Fitting a helical minibinder to a bacterial zinc finger domain-containing protein

The site on this bacterial zinc finger domain-containing protein poses a problem of mixed chemistry. A hydrophobic helix face lies beside a glycine-rich loop with exposed backbone, and beyond them is a group of basic side chains. A binder has to cover greasy surface without burying polar groups that lack partners. The structures and binding effects described here are all computed, and none is measured.

Target sequence: PDPLVDDAAEGEERFVATVRRKPTAIGLLLMDQAVVSGIGNVYRAEILFRARQNPHTPGRDVPGETVRAMWRDWVGLLAIGVETGQMMTMDDLDSEAYRRAMAHRDDRHWVYHRAGLPCRVCGTTVLVEEAAGRKLYWCPRC

Starting 64-residue binder: GRMEAMLRRLRRRFRGYPDLLELVRRMEALYREAERTGSLVAMTRFKMFAEELADEVEERRRRQ

The predicted pose of the binder on its target:
């Protein structure tokens, strides 16, 4: 389902049902176009981080409430992207930090392209790994 | 048009790189949707995937 072309309630329910019947890791499912259209590698990494969801958990083992929250978070993040023109995924920024993040990609994301740097929340080194041909950025603590 | 020609060139350039071709395919689909419907959302998503493609190309260049 695609949140921007599907009925919101119908698309959300299809996404939740599809994810929760699959044994495949949630980090792979979010990049699978048959599961969800339109999520790219930036938003995948950021949505998983914001949900505190381990990317290696099988979809069927992710609580339905968490899967639903990730969909709703994605819809909100995309709306911000349409409004601002930027894939802005950080929140709770004061005015100066927000302006900086809008101007500079390095300040815009929690984990994407931050491998080797300290997680902004807990300080643990952000990891990167190959996941089905794409780089997966994540904090192993969070 | 010129965008279709550019997308065809990208497909040829990334022959042998299935992950980059996937990004180009997503961009092409979004461009066609935006052209058909006038959707600002589709055009914005096209630009987002174009940025992701540029990131992937640059990262791979630095490693090689």
């Amino acid at each position: 389902p695609d949140p921007l072309v599907d009925d919101a309630a119908e698309g959300e329910e299809r996404f939740v049902a599809t994810v929760r019947r699959k044994p495949t890791a949630i980090g792979l499912l979010l990049m699978d176009q048959a599961v969800v259209s339109g999520i790219g590698n930036v938003y995948r990494a950021e949505i998983l981080f914001r949900a505190r969801q381990n990317p290696h958990t099988p979809g069927r083992d992710v609580p339905g409430e968490t899967v639903r929250a990730m969909w709703r978070d994605w819809v909100g993040l995309l709306a911000i992207g349409v409004e601002t023109g930027q894939m802005m995924t950080m929140d709770d920024l004061d005015s100066e930090a927000y302006r900086r993040a809008m101007a500079h990609r390095d300040d815009r994301h929690w984990v994407y392209h931050r491998a080797g740097l300290p997680c902004r929340v807990c300080g643990t080194t952000v990891l990167v790994e190959e996941a089905a041909g794409r780089k997966l950025y994540w904090c192993p603590r969070c | 048009g010129r965008m279709e020609a550019m997308l065809r060139r990208l497909r040829r350039r990334f022959r042998g790189y299935p992950d980059l071709l996937e990004l180009v395919r997503r961009m092409e689909a979004l461009y066609r949707e935006a052209e058909r419907t006038g959707s600002l959302v589709a055009m914005t998503r096209f630009k987002m995937f174009a940025e992701e493609l540029a990131d992937e190309v640059e990262e791979r260049r630095r490693r090689q």

The binder lays its third helix across the site, with its second helix alongside. Each trial alters the working design, meaning the best so far, and is judged against it.

Trial 1 is V41D/R63K. Binder Val41 rests against target Leu4 and Val82, while binder Arg63 sits near the like charge of target Lys135. The complex is predicted to be less stable than with the working design, and no reliable pose emerges. A carboxylate on a hydrophobic patch is the likelier culprit, since it would shed water without gaining a partner.

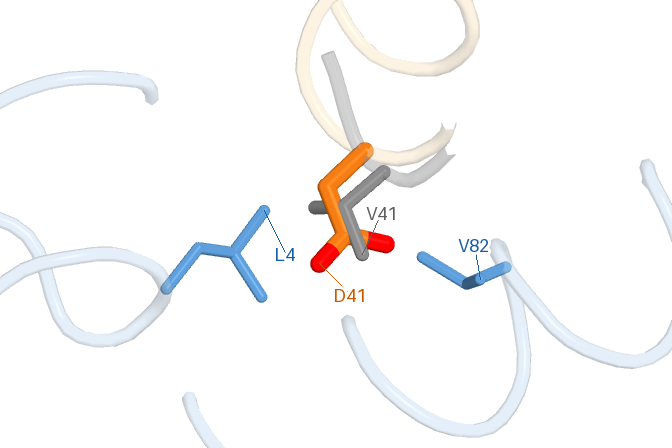
V41D near target Leu4 and Val82, with the old side chain gray, the new one orange and target residues blue. In every panel, a dashed line is a polar contact in that particular model; some don't hold up in repeat predictions, and the text doesn't count them.

Trial 2 is L23T/R45Y/E51R. Binder Leu23 touches target Arg134. Arg45 pairs with target Asp2, hydrogen-bonds to the Ser37 backbone and lies on Leu78, while binder Glu51 lies on target Met87 and pairs with Arg105. The variant is a worse predicted binder, with no dependable placement. E51R turns a salt bridge into a likely repulsion, though the other replacements may contribute.

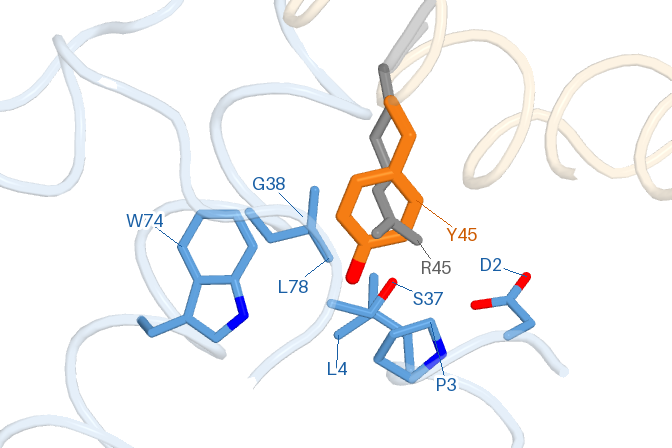
R45Y near target Asp2, Ser37 and Leu78.

Trial 3, L23F/R45E/E52D, revisits Leu23 and Arg45 and adds binder Glu52, which meets target Gly40, the Asn41 backbone and the charge of Arg134. These replacements are expected to leave the binder less able to bind, and its position is uncertain. Glu45 would face the acidic target Asp2, and Asp52 may fall short of its partners.

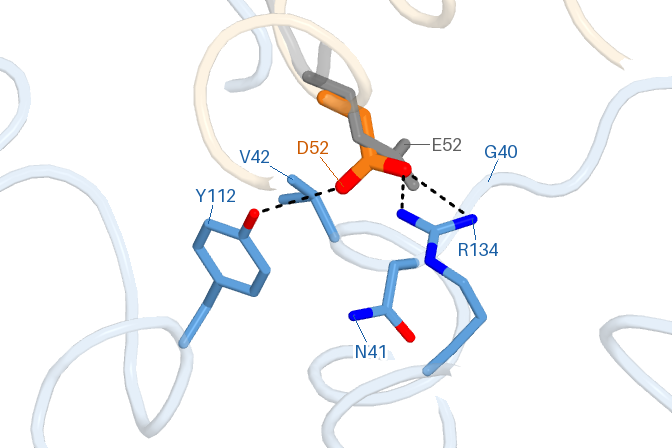
E52D near target Gly40, Asn41 and Arg134.

Trial 4 is M48Q/E59D. Binder Met48 sits among target Tyr43, Leu78, Gly81 and Met87, and binder Glu59 leans on target Lys135. The modelled complex appears more stable, so this becomes the working design. Gln48 still touches target Tyr43 and Met87 but now hydrogen-bonds to Tyr43, and Asp59 hydrogen-bonds to target His113. Either new polar link could account for the gain.

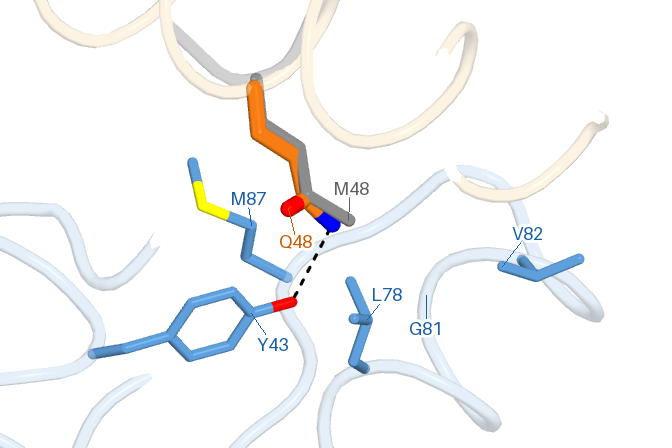
M48Q among target Tyr43, Leu78, Gly81 and Met87.

Trial 5 is Y17E/L30Y/R45L. Binder Tyr17, in a loop, and Leu30, on the second helix, make no lasting target contact, while Arg45 began against target Asp2, Ser37 and Leu78. The variant is a far better predicted binder, and all three replacements are carried forward. Glu17 stays clear of the target, Tyr30 grazes target Gln33, Ser37 and Gly38, and Leu45 settles on Gly38.

The pose also shifts. Binder Gln48 gains hydrogen bonds to the backbone of target Gly38 and Gly40, and binder Asp19 reaches target Gly133, while Leu23, Arg26 and Thr44 give up earlier contacts. Perhaps the compact leucine lets the helix seat against the glycine-rich loop, but its effect is not isolated.

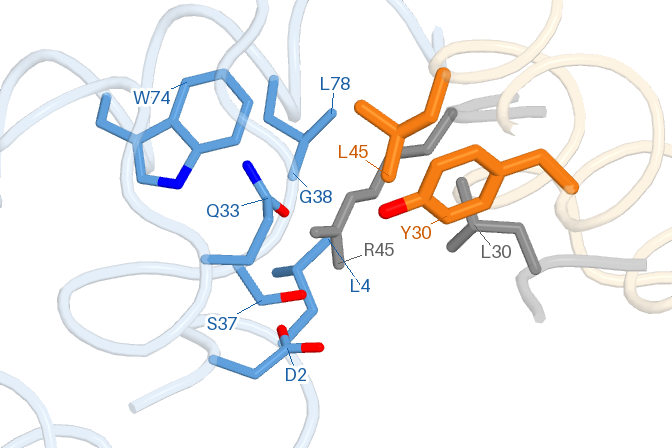
R45L and L30Y near target Gln33, Ser37, Gly38 and Leu78.

Trial 6 is V41A/Q48P/D59E. Binder Val41 covers target Leu4, Leu78 and Val82, Gln48 bonds to the backbone of target Gly38, Gly40 and Tyr43, and Asp59 engages target His113 and Lys135. The binder is predicted to be much less able to bind, and finds no trustworthy pose. Proline cannot replace the amide's hydrogen bonds and probably distorts the helix too.

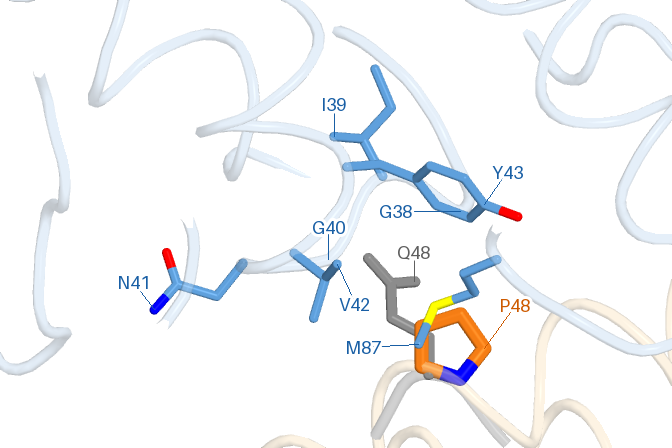
Q48P near target Gly38, Gly40 and Tyr43.

Trial 7, Q48G/E51D, removes that same glutamine and shortens binder Glu51, the partner of target Met87 and Arg105. The computed complex appears far less stable, with no settled arrangement. Glycine would leave the target backbone unpartnered and weaken the helix, which seems more serious than shortening an acid.

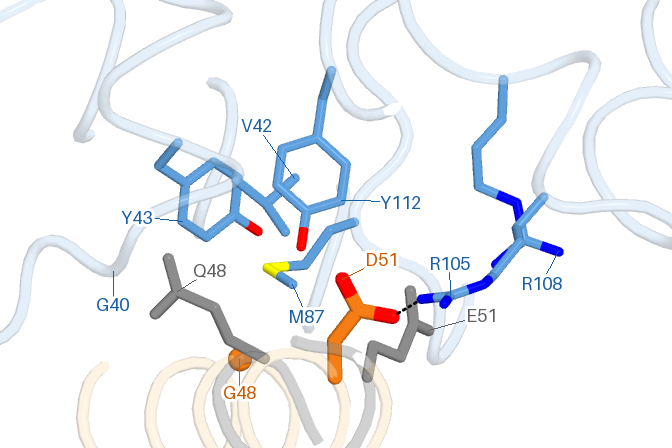
Q48G and E51D near target Gly40, Tyr43, Met87 and Arg105.

Trial 8 is L23I/L45Y/E52R/D55E. Binder Leu23 brushes target Arg134, and Leu45 lies on target Gly38. Glu52 binds target Asn41 and Arg134, while Asp55 pairs with target Arg105, hydrogen-bonds to Tyr112 and touches His113. This is a much worse predicted binder, and it cannot be placed reliably. Arg52 would confront target Arg134, and Tyr45 may crowd the loop.

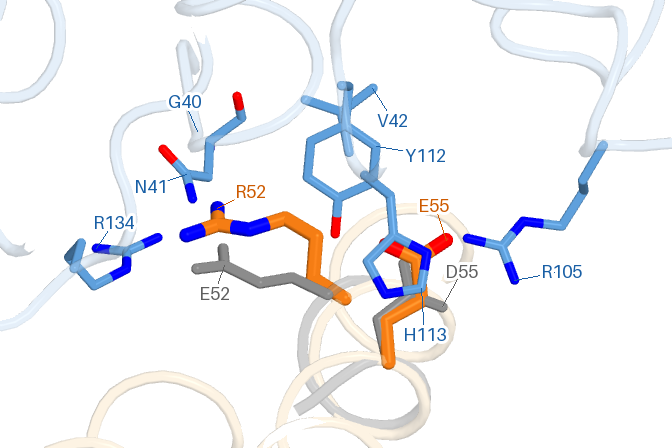
D55E and E52R, superposed on the earlier pose, near target Asn41, Arg105, Tyr112 and Arg134.

Trial 9, E51D/D55G, changes the two binder acids that flank target Arg105. It is expected to leave the binder less able to bind. Asp51 keeps the salt bridge and the contact with target Met87, whereas Gly55 merely skims target His113. The cost therefore seems to lie at position 55, through lost contacts or a more flexible helix.

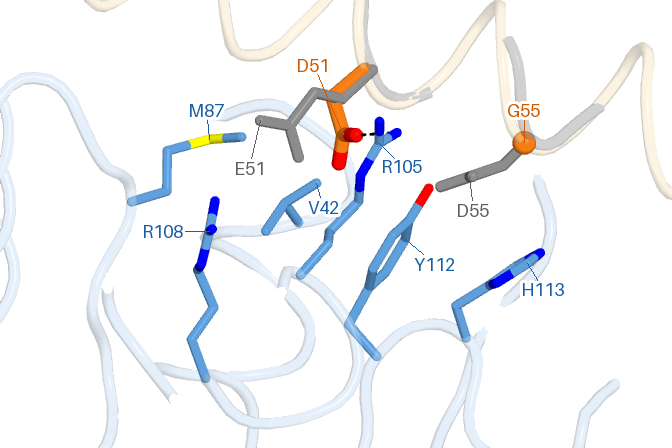
E51D and D55G near target Met87, Arg105, Tyr112 and His113.

Trial 10 is V41A/K47E/D55L/E56D. Besides Val41 on the hydrophobic patch and Asp55 at target Arg105 and Tyr112, it alters binder Lys47, which grazes target Gly85 and Met87, and Glu56, which pairs with target Lys135. The predicted complex is far less stable and lacks a credible pose. Leu55 cannot hydrogen-bond through its side chain and Ala41 covers less surface, so several losses may add up.

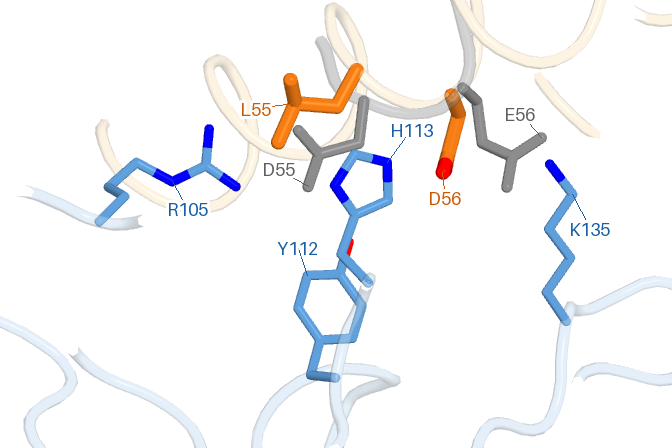
D55L and E56D, superposed on the earlier pose, near target Arg105, Tyr112 and Lys135.

Trial 11 is L23I/R26K/V41Y. Binder Leu23 is barely against target Arg134, Arg26 rests on target Gln33, and Val41 covers target Leu4, Leu78 and Val82. The variant is predicted to bind about as well as the working design, which stays in place. Ile23 remains marginal, Lys26 hydrogen-bonds to target Gln33, and Tyr41 spreads over target Asp2, Val5, Leu78 and Val82. There is apparently room for a ring here, with no net reward.

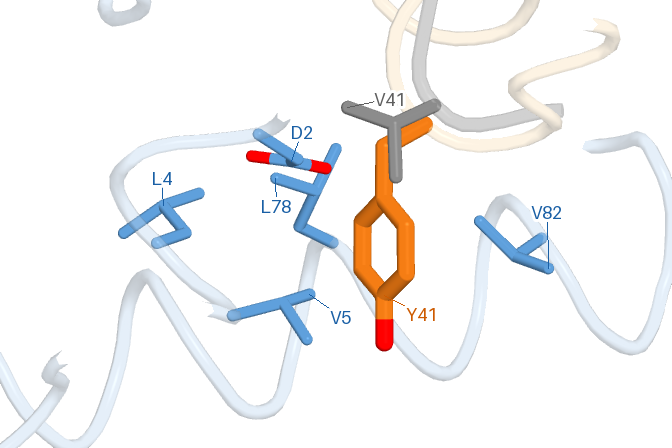
V41Y near target Asp2, Val5, Leu78 and Val82.

Trial 12 is L40I/L45I/K47R/D59N. Binder Leu40 lies on target Val82 and Leu45 on target Gly38, Lys47 skims target Gly85 and Met87, and Asp59 holds target His113 and Lys135. The changes reduce the modelled ability to bind. Ile45 touches more of the target, adding Leu4 and Leu78, but Ile40 loosens, Arg47 loses contact and Asn59 only rests on target Lys135. Although the second helix gains contacts, Gln48 loses its bonds to target Gly38 and Gly40. Those bonds and the lost salt bridge plausibly outweigh the extra packing.

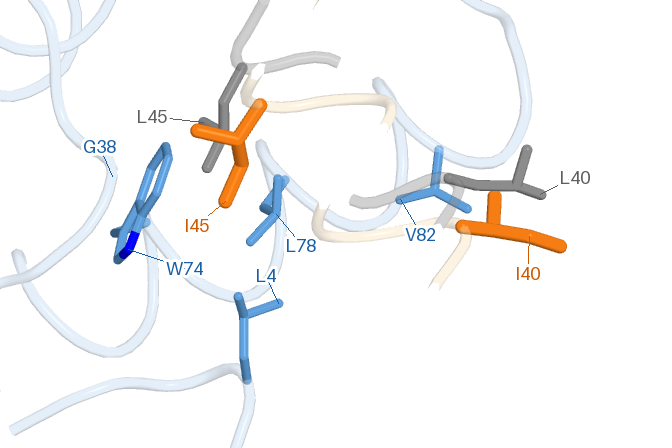
L45I and L40I near target Leu4, Gly38, Leu78 and Val82.

Trial 13 is T44A/Q48S/D55E. Binder Thr44 sits on target Leu78 and Gly81, Gln48 bonds to the target backbone, and Asp55 engages target Arg105 and Tyr112. The complex appears far less stable in the prediction. Ala44 touches target Val82 and Glu55 keeps both those polar partners, but Ser48 reaches only target Met87. Binder Glu51 also loses its salt bridge, and Glu52 its bond to target Asn41. Serine is probably too short to stand in for glutamine.

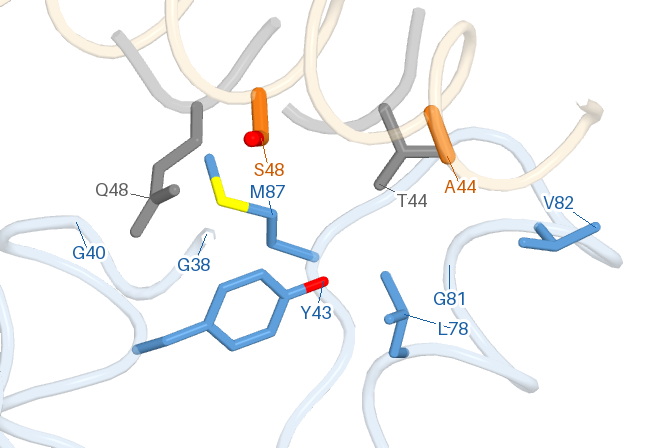
Q48S and T44A near target Gly38, Gly40, Tyr43, Val82 and Met87.

Trial 14 is R26M/A29R/T44V/R63A. Binder Arg26 lies on target Gln33, Ala29 has no steady contact, Thr44 sits on target Leu78 and Gly81, and Arg63 is near target Lys135. The variant is a better predicted binder and becomes the working design. Met26 stays on target Gln33, Arg29 hydrogen-bonds to target Ser37, and Val44 nestles against target Tyr43, Gly81 and Val82. Ala63 removes the like-charge encounter, and binder Lys47 gains a bond to target Gln86. Exchanging a hydroxyl for a methyl should suit the greasy patch, though any of the four replacements may contribute.

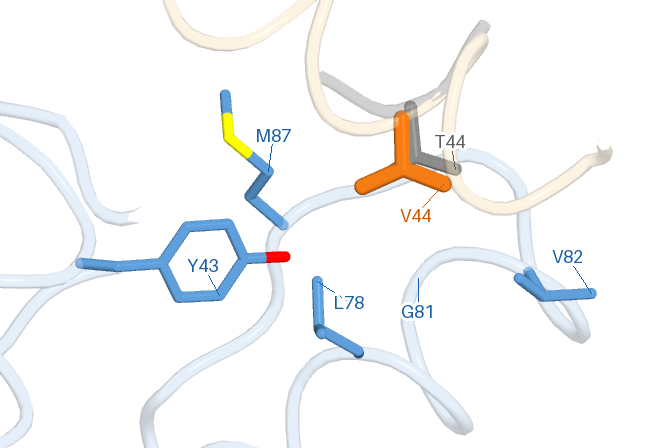
T44V near target Tyr43, Gly81 and Val82.

Trial 15, E51I/D55N, neutralizes both binder acids paired with target Arg105. The binder is predicted to be about as able to bind as before, and the working design is unchanged. Both salt bridges vanish, but Ile51 still lies on target Met87 and Arg105, and Asn55 keeps the hydrogen bond to target Tyr112. Packing and hydrogen bonding may matter more here than charge.

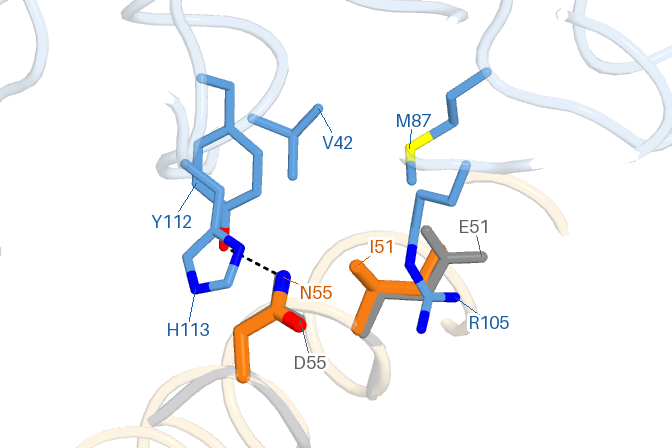
D55N and E51I near target Met87, Arg105 and Tyr112.

Trial 16 is Q48D/E52Y/D55L/D59Q. These binder positions hold, respectively, the target's loop backbone, Asn41 and Arg134, Arg105 and Tyr112, and His113 and Lys135. The modelled complex is far less stable, with no convincing pose. Aspartate is shorter than glutamine and cannot donate hydrogen bonds to backbone carbonyls, but too much changes to blame it alone.

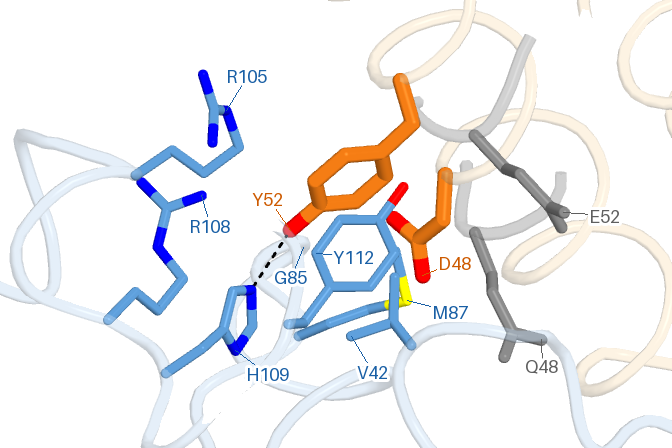
Q48D and E52Y near target Val42, Met87, Arg105 and Tyr112.

Trial 17 is V41W/L45W. Binder Val41 now touches target Leu4, and Leu45 lies on target Gly38 and Leu78. The variant is a worse predicted binder. Trp41 extends to target Leu78 and Val82, Trp45 keeps the leucine's partners, and binder Tyr30 and Gln48 gain hydrogen bonds. The contacts do not explain the decline.

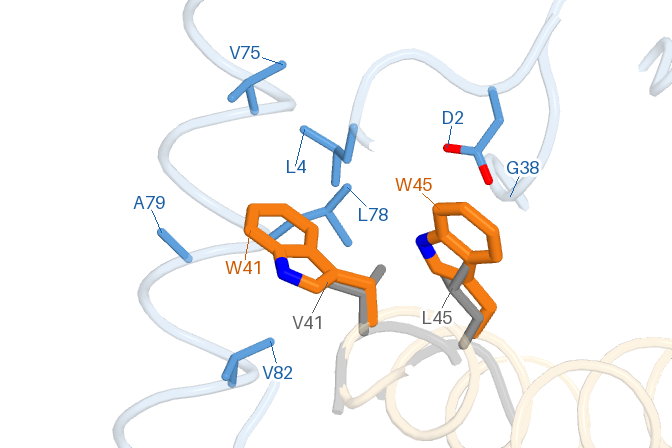
L45W and V41W near target Leu4, Gly38, Leu78 and Val82.

Trial 18 is Y30H/L40F/F49I/E56D. Binder Tyr30 now hydrogen-bonds to target Ser37 and the Gly38 backbone. Leu40 rests on target Val82, Phe49 on target Gly40, and Glu56 pairs with target Lys135. The binder is expected to be much less able to bind, and no firm pose is found. His30 and Asp56 may both lack reach, and Ile49 gives up a flat ring suited to lying on glycine.

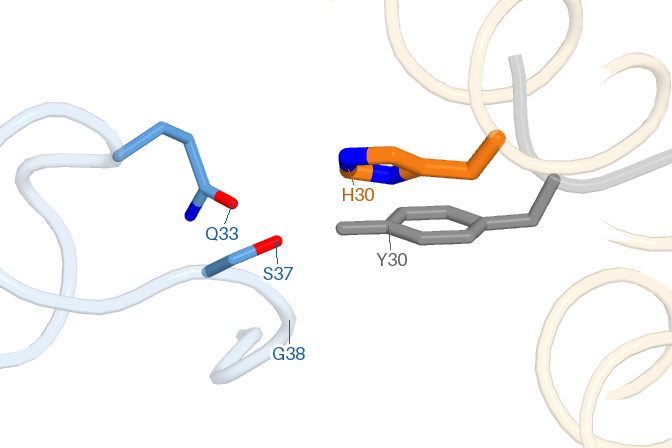
Y30H, superposed on the earlier pose, near target Gln33, Ser37 and Gly38.

The best design overall comes from trial 14 and carries Y17E/R26M/A29R/L30Y/T44V/R45L/M48Q/E59D/R63A. It is predicted to bind far better than the start, with a confidently modelled interface.

Final sequence: GRMEAMLRRLRRRFRGEPDLLELVRMMERYYREAERTGSLVAMVLFKQFAEELADEVEDRRRAQ

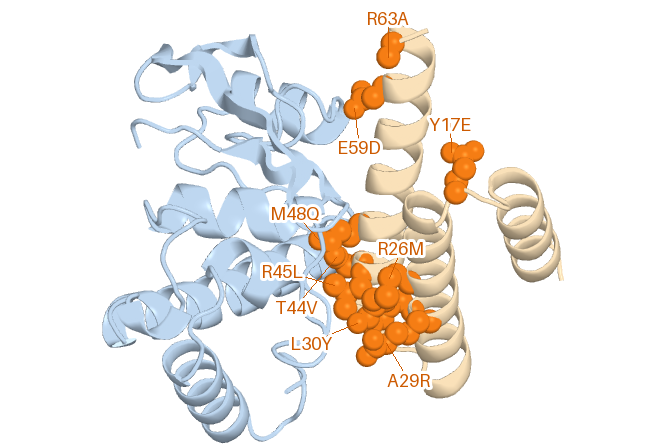
The whole final complex, with the target pale blue, the binder pale orange and side chains that differ from the start as orange spheres.

For this target, the predictions favor glutamine at binder position 48, long enough to hydrogen-bond to the backbone of target Gly38, Gly40 and Tyr43. Around it they favor moderately sized hydrophobic residues, with Leu40, Val41, Val44 and Leu45 covering the target's Leu4, Leu78 and Val82 patch and the edge of the loop, although tyrosine is tolerated at 41. Binder Phe49 lies on target Gly40, while Arg29 and Tyr30 supply hydrogen bonds at target Ser37.

Further along the helix, the favored pattern is acidic, with binder Glu52 at target Asn41 and Arg134, Glu56 at target Lys135, and Asp59 at target His113 and Lys135. Charge seems dispensable at binder positions 51 and 55, provided the first packs on target Met87 and the second hydrogen-bonds to target Tyr112. The predictions discourage short side chains or proline at 48, aromatic bulk at 45, an acid on the hydrophobic patch, and positive charge facing the target's basic residues. Because every trial combines replacements, each of these preferences remains an inference.